Designing a minibinder against bacterial ribosomal protein uL24

The target was the bacterial large ribosomal subunit protein uL24: MSNMKLKKGDIVMVIAGKEKGKTAKIVRVLRDENRVLLDGLNLVKRHRRADRQGKKGQIVDLPQPLHASNVMIVDPKSGKPSRIKITRGKDGARERVAVKSGEKIK

The starting binder had this sequence: GEEDERILDEFARRLEEILWEADDDDEMRRKIREVYDEFVGKAPRLRRRIKEAIREFVDIYPPMLSRAIREVFEELRRR

Computed backbone of the complex, before any changes:
């Protein structure tokens, strides 16, 4: 079972598949499935039903989840993809750090 | 009547807000249950139609819903 180190708001790069090389912000983390939803990437079209008073449906673009192994955090200092390491700060609090640069990820 | 439709449209809007604004599944589960209880509490005659609105919501947004969230909706539909 993978530990999810990614969280909503992280900027990540897709490292495999048809969206490889693109970056996006994580919209939501599906922790139990080790998946993430990315803003603007991996979209599928769905037909939204009209409300009870309207007659027109809408076609919307919805993000389809990606497995967390297919993305990497973008190091805030270098702008390059990096793995994440968990460390303890001075107060004992859990901190996320980009492995290559050692830079803290917020 | 028109009041009932307004209540049901508001329920649907509240679910969409949770879908886009919740930070994680735990928060999403809590808020979904709270909204359900609120609307069934203030409009108990609409219970069946609220469950239908849940079904319609789940039909639109399945790519965005984790299994845990789908299980919450299924639980609510069984009540």
């Amino acid at each position: 079972m993978s530990n999810m180190k990614l969280k909503k708001g992280d900027i990540v790069m897709v490292i495999a598949g048809k969206e490889k090389g693109k970056t996006a912000k994580i919209v939501r983390v599906l922790r139990d499935e080790n998946r993430v939803l990315l803003d603007g990437l991996n979209l599928v079209k769905r037909h939204r039903r009209a409300d009870r008073q309207g007659k027109k449906g809408q076609i919307v673009d919805l993000p389809q989840p990606l497995h967390a192994s297919n993305v990497m955090i973008v190091d805030p200092k270098s702008g390059k993809p990096s793995r994440i390491k968990i460390t303890r700060g001075k107060d004992g609090a859990r901190e996320r750090v980009a492995v290559k640069s050692g830079e803290k990820i917020k | 009547g028109e009041e009932d439709e307004r209540i049901l449209d508001e329920f649907a809007r509240r679910l969409e807000e949770i879908l886009w604004e919740a930070d994680d599944d735990d928060e999403m589960r809590r808020k979904i249950r709270e909204v359900y209880d609120e609307f069934v509490g203030k409009a108990p005659r609409l219970r069946r139609r609220i469950k239908e609105a849940i079904r319609e919501f789940v039909d639109i947004y399945p790519p965005m819903l984790s299994r845990a969230i789908r299980e919450v909706f299924e639980e609510l539909r069984r009540r």

Every structure here was computed, and every statement about binding is a prediction from a modeled interface, not a measurement.

1. We began in the binder's third helix with Glu56Met, which was expected to hurt binding. The substitution traded a negative charge for a flexible, nonpolar side chain. Neither the starting binder nor the variant could be placed reliably on the target, so we had no contacts to explain the loss. The starting sequence remained our working design.

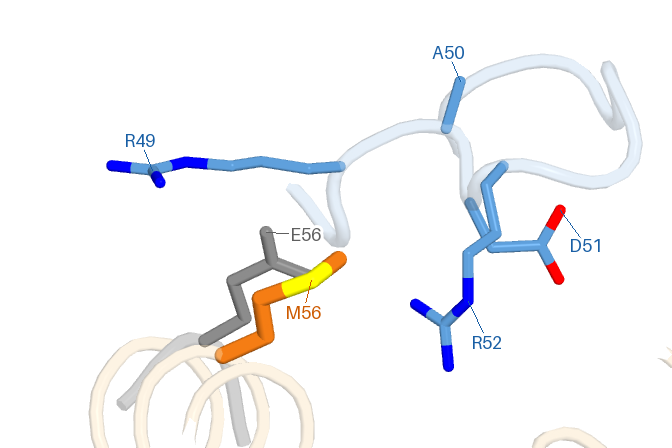
Glu56Met is shown with target residues Arg49, Ala50, Asp51 and Arg52, with the old side chain in gray, the new one in orange and the target's residues in blue. Throughout, dashed lines are the polar contacts of just the one model drawn; the text goes by what most predictions agree on, which may be fewer bonds.

2. One turn farther along that helix came Ile60Val, and predicted affinity stayed about level. Valine is branched like isoleucine but one carbon smaller. The binder's position was uncertain with either residue, and we kept isoleucine.

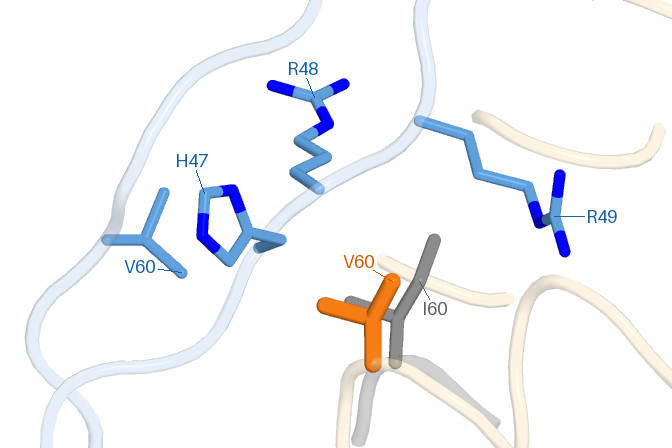
Ile60Val is shown with target residues His47, Arg48, Arg49 and Val60.

3. With Trp20Phe, in the first helix, the variant was expected to be a weaker binder. The side chain stayed aromatic but lost some of its surface and its ring nitrogen. Without a dependable model of either complex, we could not say which difference mattered. Tryptophan stayed.

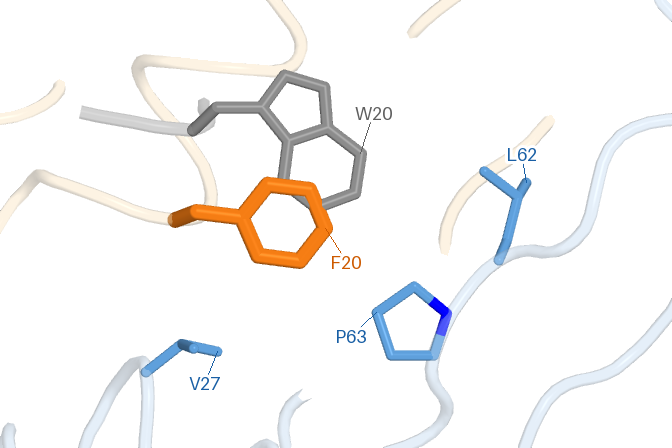
Trp20Phe is shown with target residues Val27, Leu62 and Pro63.

4. Asp23Glu, in the loop after the first helix, left predicted affinity essentially unchanged. Aspartate had given no trustworthy placement, whereas glutamate grazed the target's Lys8, Arg28 and Val29. A longer acid might have been drawn toward those basic side chains, but such faint contact brought no evident benefit, and the substitution was not adopted.

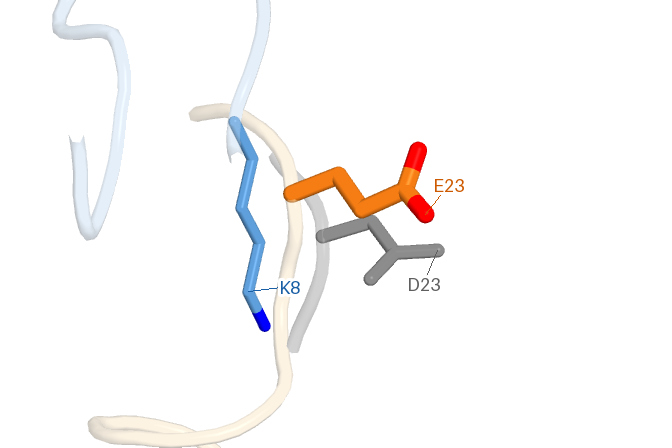
Asp23Glu is shown with the target's Lys8.

5. We returned to the third helix for Ile60Phe, and predicted affinity decreased. An aromatic ring offers more surface than isoleucine, but it needs a partner to lie against. The binder had no well-defined seat on the target before or after, so the cause remained open and the working design stood.

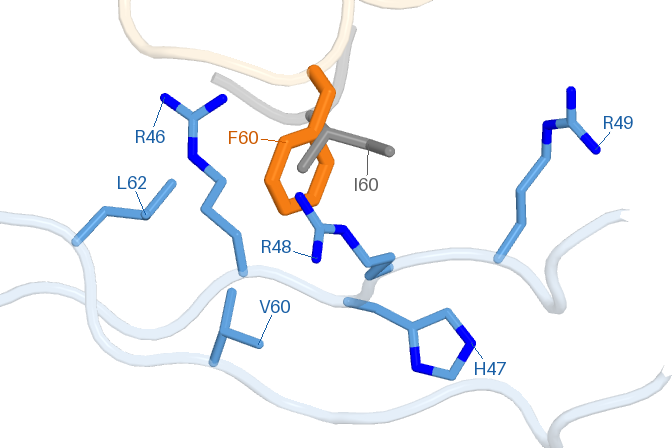
Ile60Phe is shown with target residues Arg46, His47, Arg48, Arg49, Val60 and Leu62.

6. Leu19Phe, in the first helix, was expected to hurt. It preserved the hydrophobic character of the position while adding bulk and rigidity. Both models were too uncertain to show whether the ring got in the way, and we retained leucine.

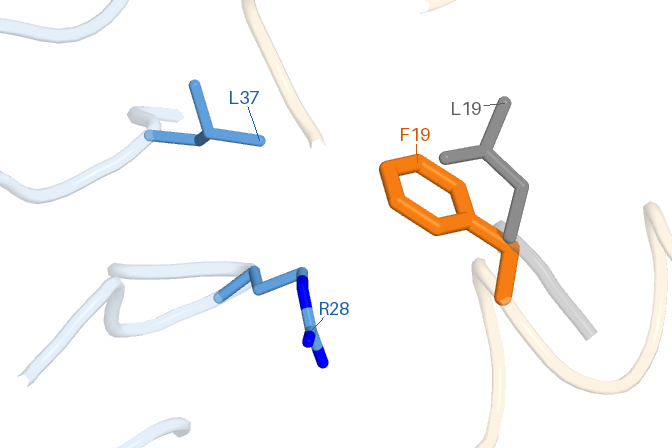
Leu19Phe is shown with target residues Arg28 and Leu37.

7. Next was Ile60Glu in the third helix, which gave what was expected to be a weaker binder. An acid might seem a natural partner for a target so rich in arginine and lysine. Yet the complex remained as poorly defined as before, with no salt bridge we could trust, and we set the variant aside.

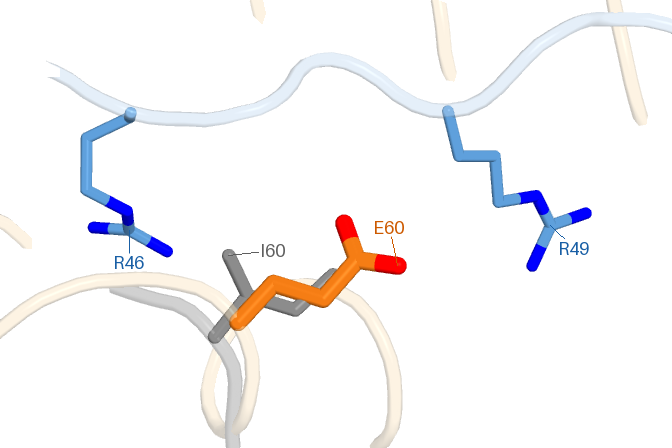
Ile60Glu is shown with target residues Arg46 and Arg49, with the old binder laid onto the new pose.

8. Predicted affinity decreased with Leu19Glu. This put a charge in place of a hydrophobic residue of the first helix, which can be costly if the site is partly buried. That was only a possibility, since neither version docked convincingly. Leucine stayed in the working design.

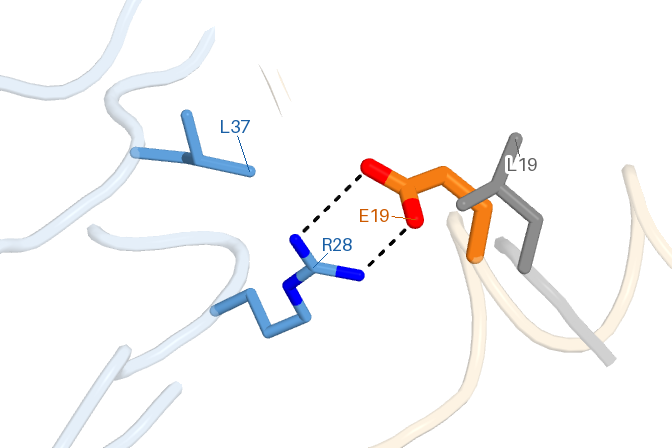
Leu19Glu is shown with target residues Arg28 and Leu37.

9. In the loop between the third and fourth helices we tried Ser66His, and it was expected to hurt binding. A small hydroxyl side chain gave way to a much larger polar ring. No reliable contacts were available for either, so the loss went unexplained and we kept serine.

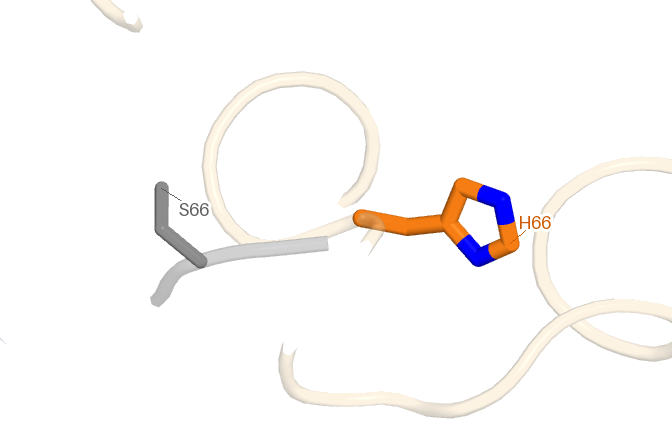
Ser66His is shown with the old binder laid onto the new pose and no target residue close enough to be drawn.

10. Glu21Arg reversed a charge near the end of the first helix, and the variant was expected to bind more weakly. Adding positive charge may have been unhelpful against a basic protein, although the placement was too doubtful, before and after, to identify a particular repulsion. We still held the starting sequence.

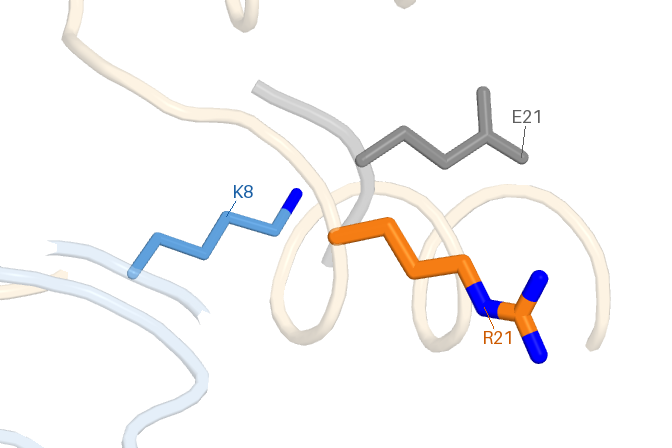
Glu21Arg is shown with the target's Lys8.

11. Back in the first loop, Asp23Ala was expected to help. Where aspartate had left the binder's position unresolved, alanine rested against the target's Lys8, and its backbone formed a hydrogen bond with the backbone of the target's Val29. Main chains must come close to pair in this way. A plausible reading was that a small, uncharged side chain allowed an approach that neither aspartate nor glutamate had secured. This variant became the working design.

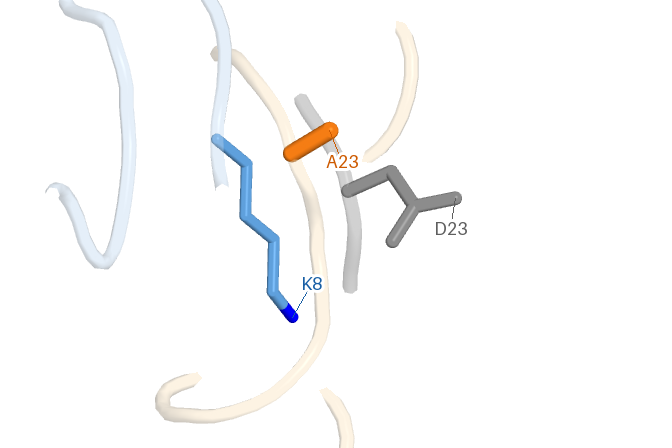
Asp23Ala is shown with the target's Lys8.

12. On that background we repeated Ile60Phe in the third helix, and predicted affinity increased. Isoleucine had touched only the target's Arg48, while phenylalanine lay against Arg46, Arg48, Val60 and Leu62. The binder's neighboring Tyr61 also gained a hydrogen bond to Arg48. The ring seemed well suited to this patch, since it could cover both nonpolar residues and the long arginine side chains. The same substitution had been unfavorable in round 5, which suggested that it paid off only once Ala23 had helped seat the binder. We carried Phe60 forward alongside Ala23.

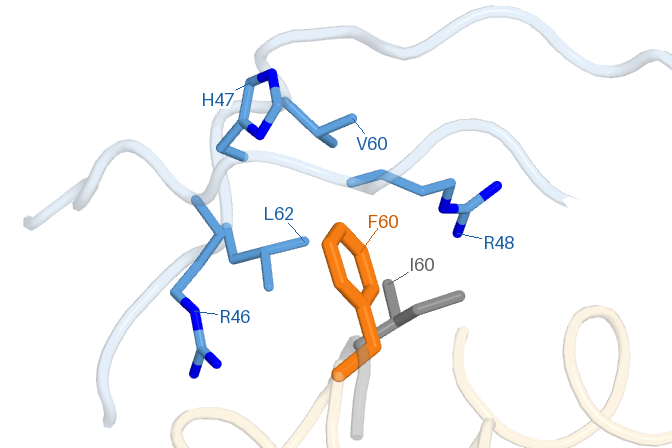
Ile60Phe is shown with target residues Arg46, His47, Arg48, Val60 and Leu62.

13. Leu19Val, in the first helix, was expected to make a weaker binder. Valine kept leucine's backbone hydrogen bond to the target's Arg28. Elsewhere, the binder's Trp20 gained contact with the target's Leu62, and Phe60 gained a backbone hydrogen bond to the target's Arg46, so the contacts did not account for the loss. Phenylalanine, glutamate and valine had now all fared worse than leucine, perhaps because its shape best supported this part of the binder's fold. The working design kept Leu19.

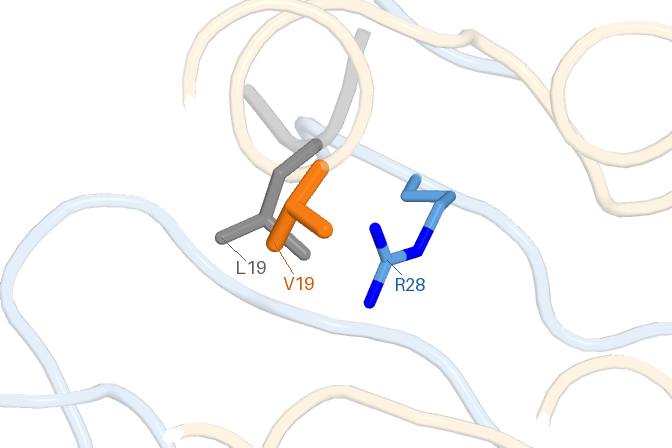
Leu19Val is shown with the target's Arg28.

14. With Pro62Asp, at the end of the third helix, predicted affinity increased greatly. Proline had sat against the target's Arg46, whereas aspartate only brushed it, and the binder's Phe60 gained a backbone hydrogen bond to that arginine. Removing proline's ring may have let the backbone settle more comfortably, and a negative charge may have suited the basic surroundings even without a salt bridge. The new hydrogen bond was unlikely to be the whole explanation, since it had also appeared in the unfavorable variant of round 13. Asp62 joined the working design.

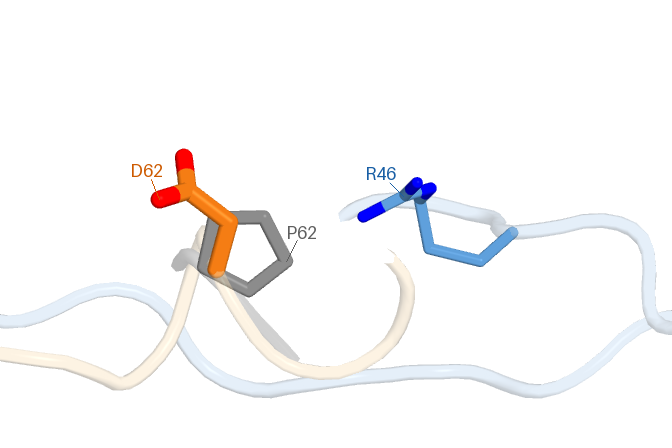
Pro62Asp is shown with the target's Arg46.

15. Ala23Leu, in the first loop, was expected to hurt binding severely. Alanine had nestled against the target's Lys8 and paired its backbone with Val29, but with leucine the binder could no longer be placed with confidence. Leucine is nonpolar too, so simply lacking a charge was not enough here. Taken with aspartate and glutamate, the result suggested that there was little room for anything larger than a methyl group. We kept alanine.

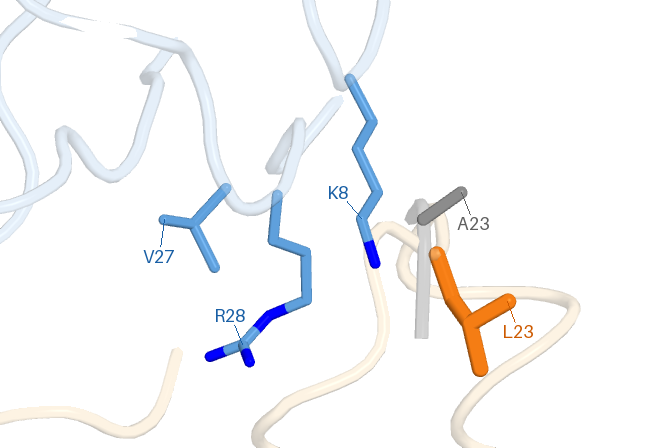
Ala23Leu is shown with target residues Lys8, Val27 and Arg28, with the variant laid onto the earlier design's pose.

16. Asp37Glu, in the second helix, was expected to make little difference. Neither acid made a consistent contact with the target. A neutral result was reasonable for a substitution that preserved the charge away from the interface, and the working design was left as it was.

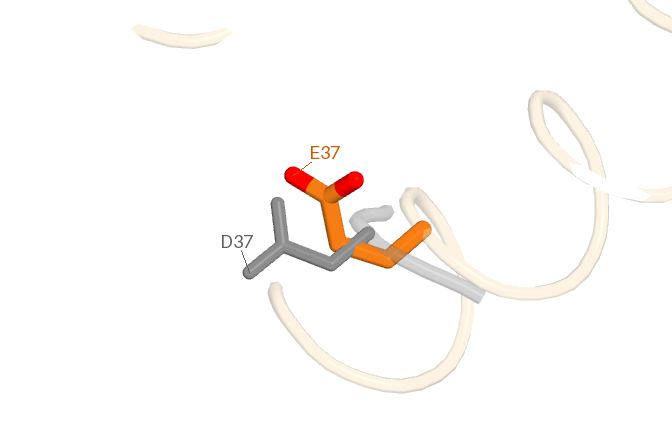
Asp37Glu is shown with no target residue close enough to be drawn.

The best design overall came from round 14 and carried Asp23Ala, Ile60Phe and Pro62Asp. It was expected to be a far stronger binder than the starting sequence, and its interface was modeled with confidence.

Its sequence was: GEEDERILDEFARRLEEILWEAADDDEMRRKIREVYDEFVGKAPRLRRRIKEAIREFVDFYDPMLSRAIREVFEELRRR

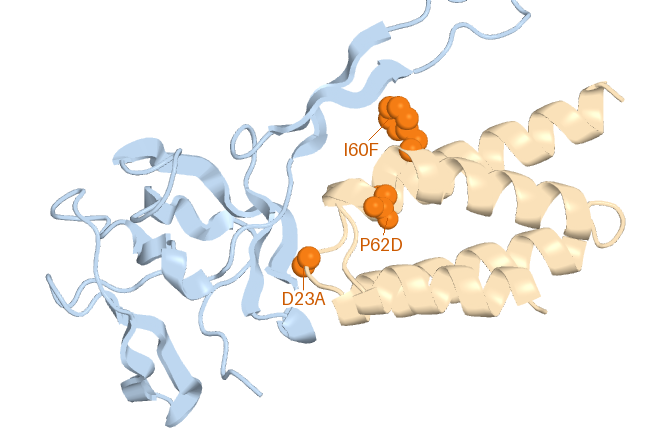
The whole final complex is shown with the target in pale blue, the binder in pale orange and the side chains that differ from the start as orange spheres.

So what did this target want? The predictions favored a binder that engaged two patches. At the first, around the target's Lys8 and Arg28 to Glu33, binder position 23 did best as a small alanine, with its backbone paired to Val29. Acids beside it matched the target's charges, Asp24 forming a salt bridge with Arg31 and Asp25 with Arg28. The binder's Met28 lay against Arg28, and its Asp25 and Ser66 against Leu30. Backbone hydrogen bonds linked the binder's Leu19 and Met64 to Arg28, Glu21 to Lys8, and Arg67 to Glu33.

At the second patch, the predictions favored aromatic and nonpolar side chains. The binder's Phe60 covered the target's Arg46, Arg48, Val60 and Leu62, while Tyr61 touched Leu62 and hydrogen-bonded to Arg48. The binder's Pro63 met the target's Val44, Arg46 and Leu62, its Met64 met Leu62 and Pro63, and its Trp20 also met the target's Pro63. Asp59 and Phe60 made backbone hydrogen bonds to Arg46, and nearby binder position 62 did much better as aspartate than as proline. Many of these supporting residues were never varied, so their roles rested on the modeled structure alone.

The predictions argued most strongly against bulk at position 23, and also against replacing Leu19 with the residues tried. Trp20Phe, Glu21Arg, Glu56Met, Ile60Glu and Ser66His were disfavored too, but only while the binder's placement was uncertain, and Ile60Phe showed that such a verdict could reverse. Above all, the predictions favored a close backbone fit at the first patch, an aromatic ring at the second, and aspartate in place of proline beside the target's Arg46.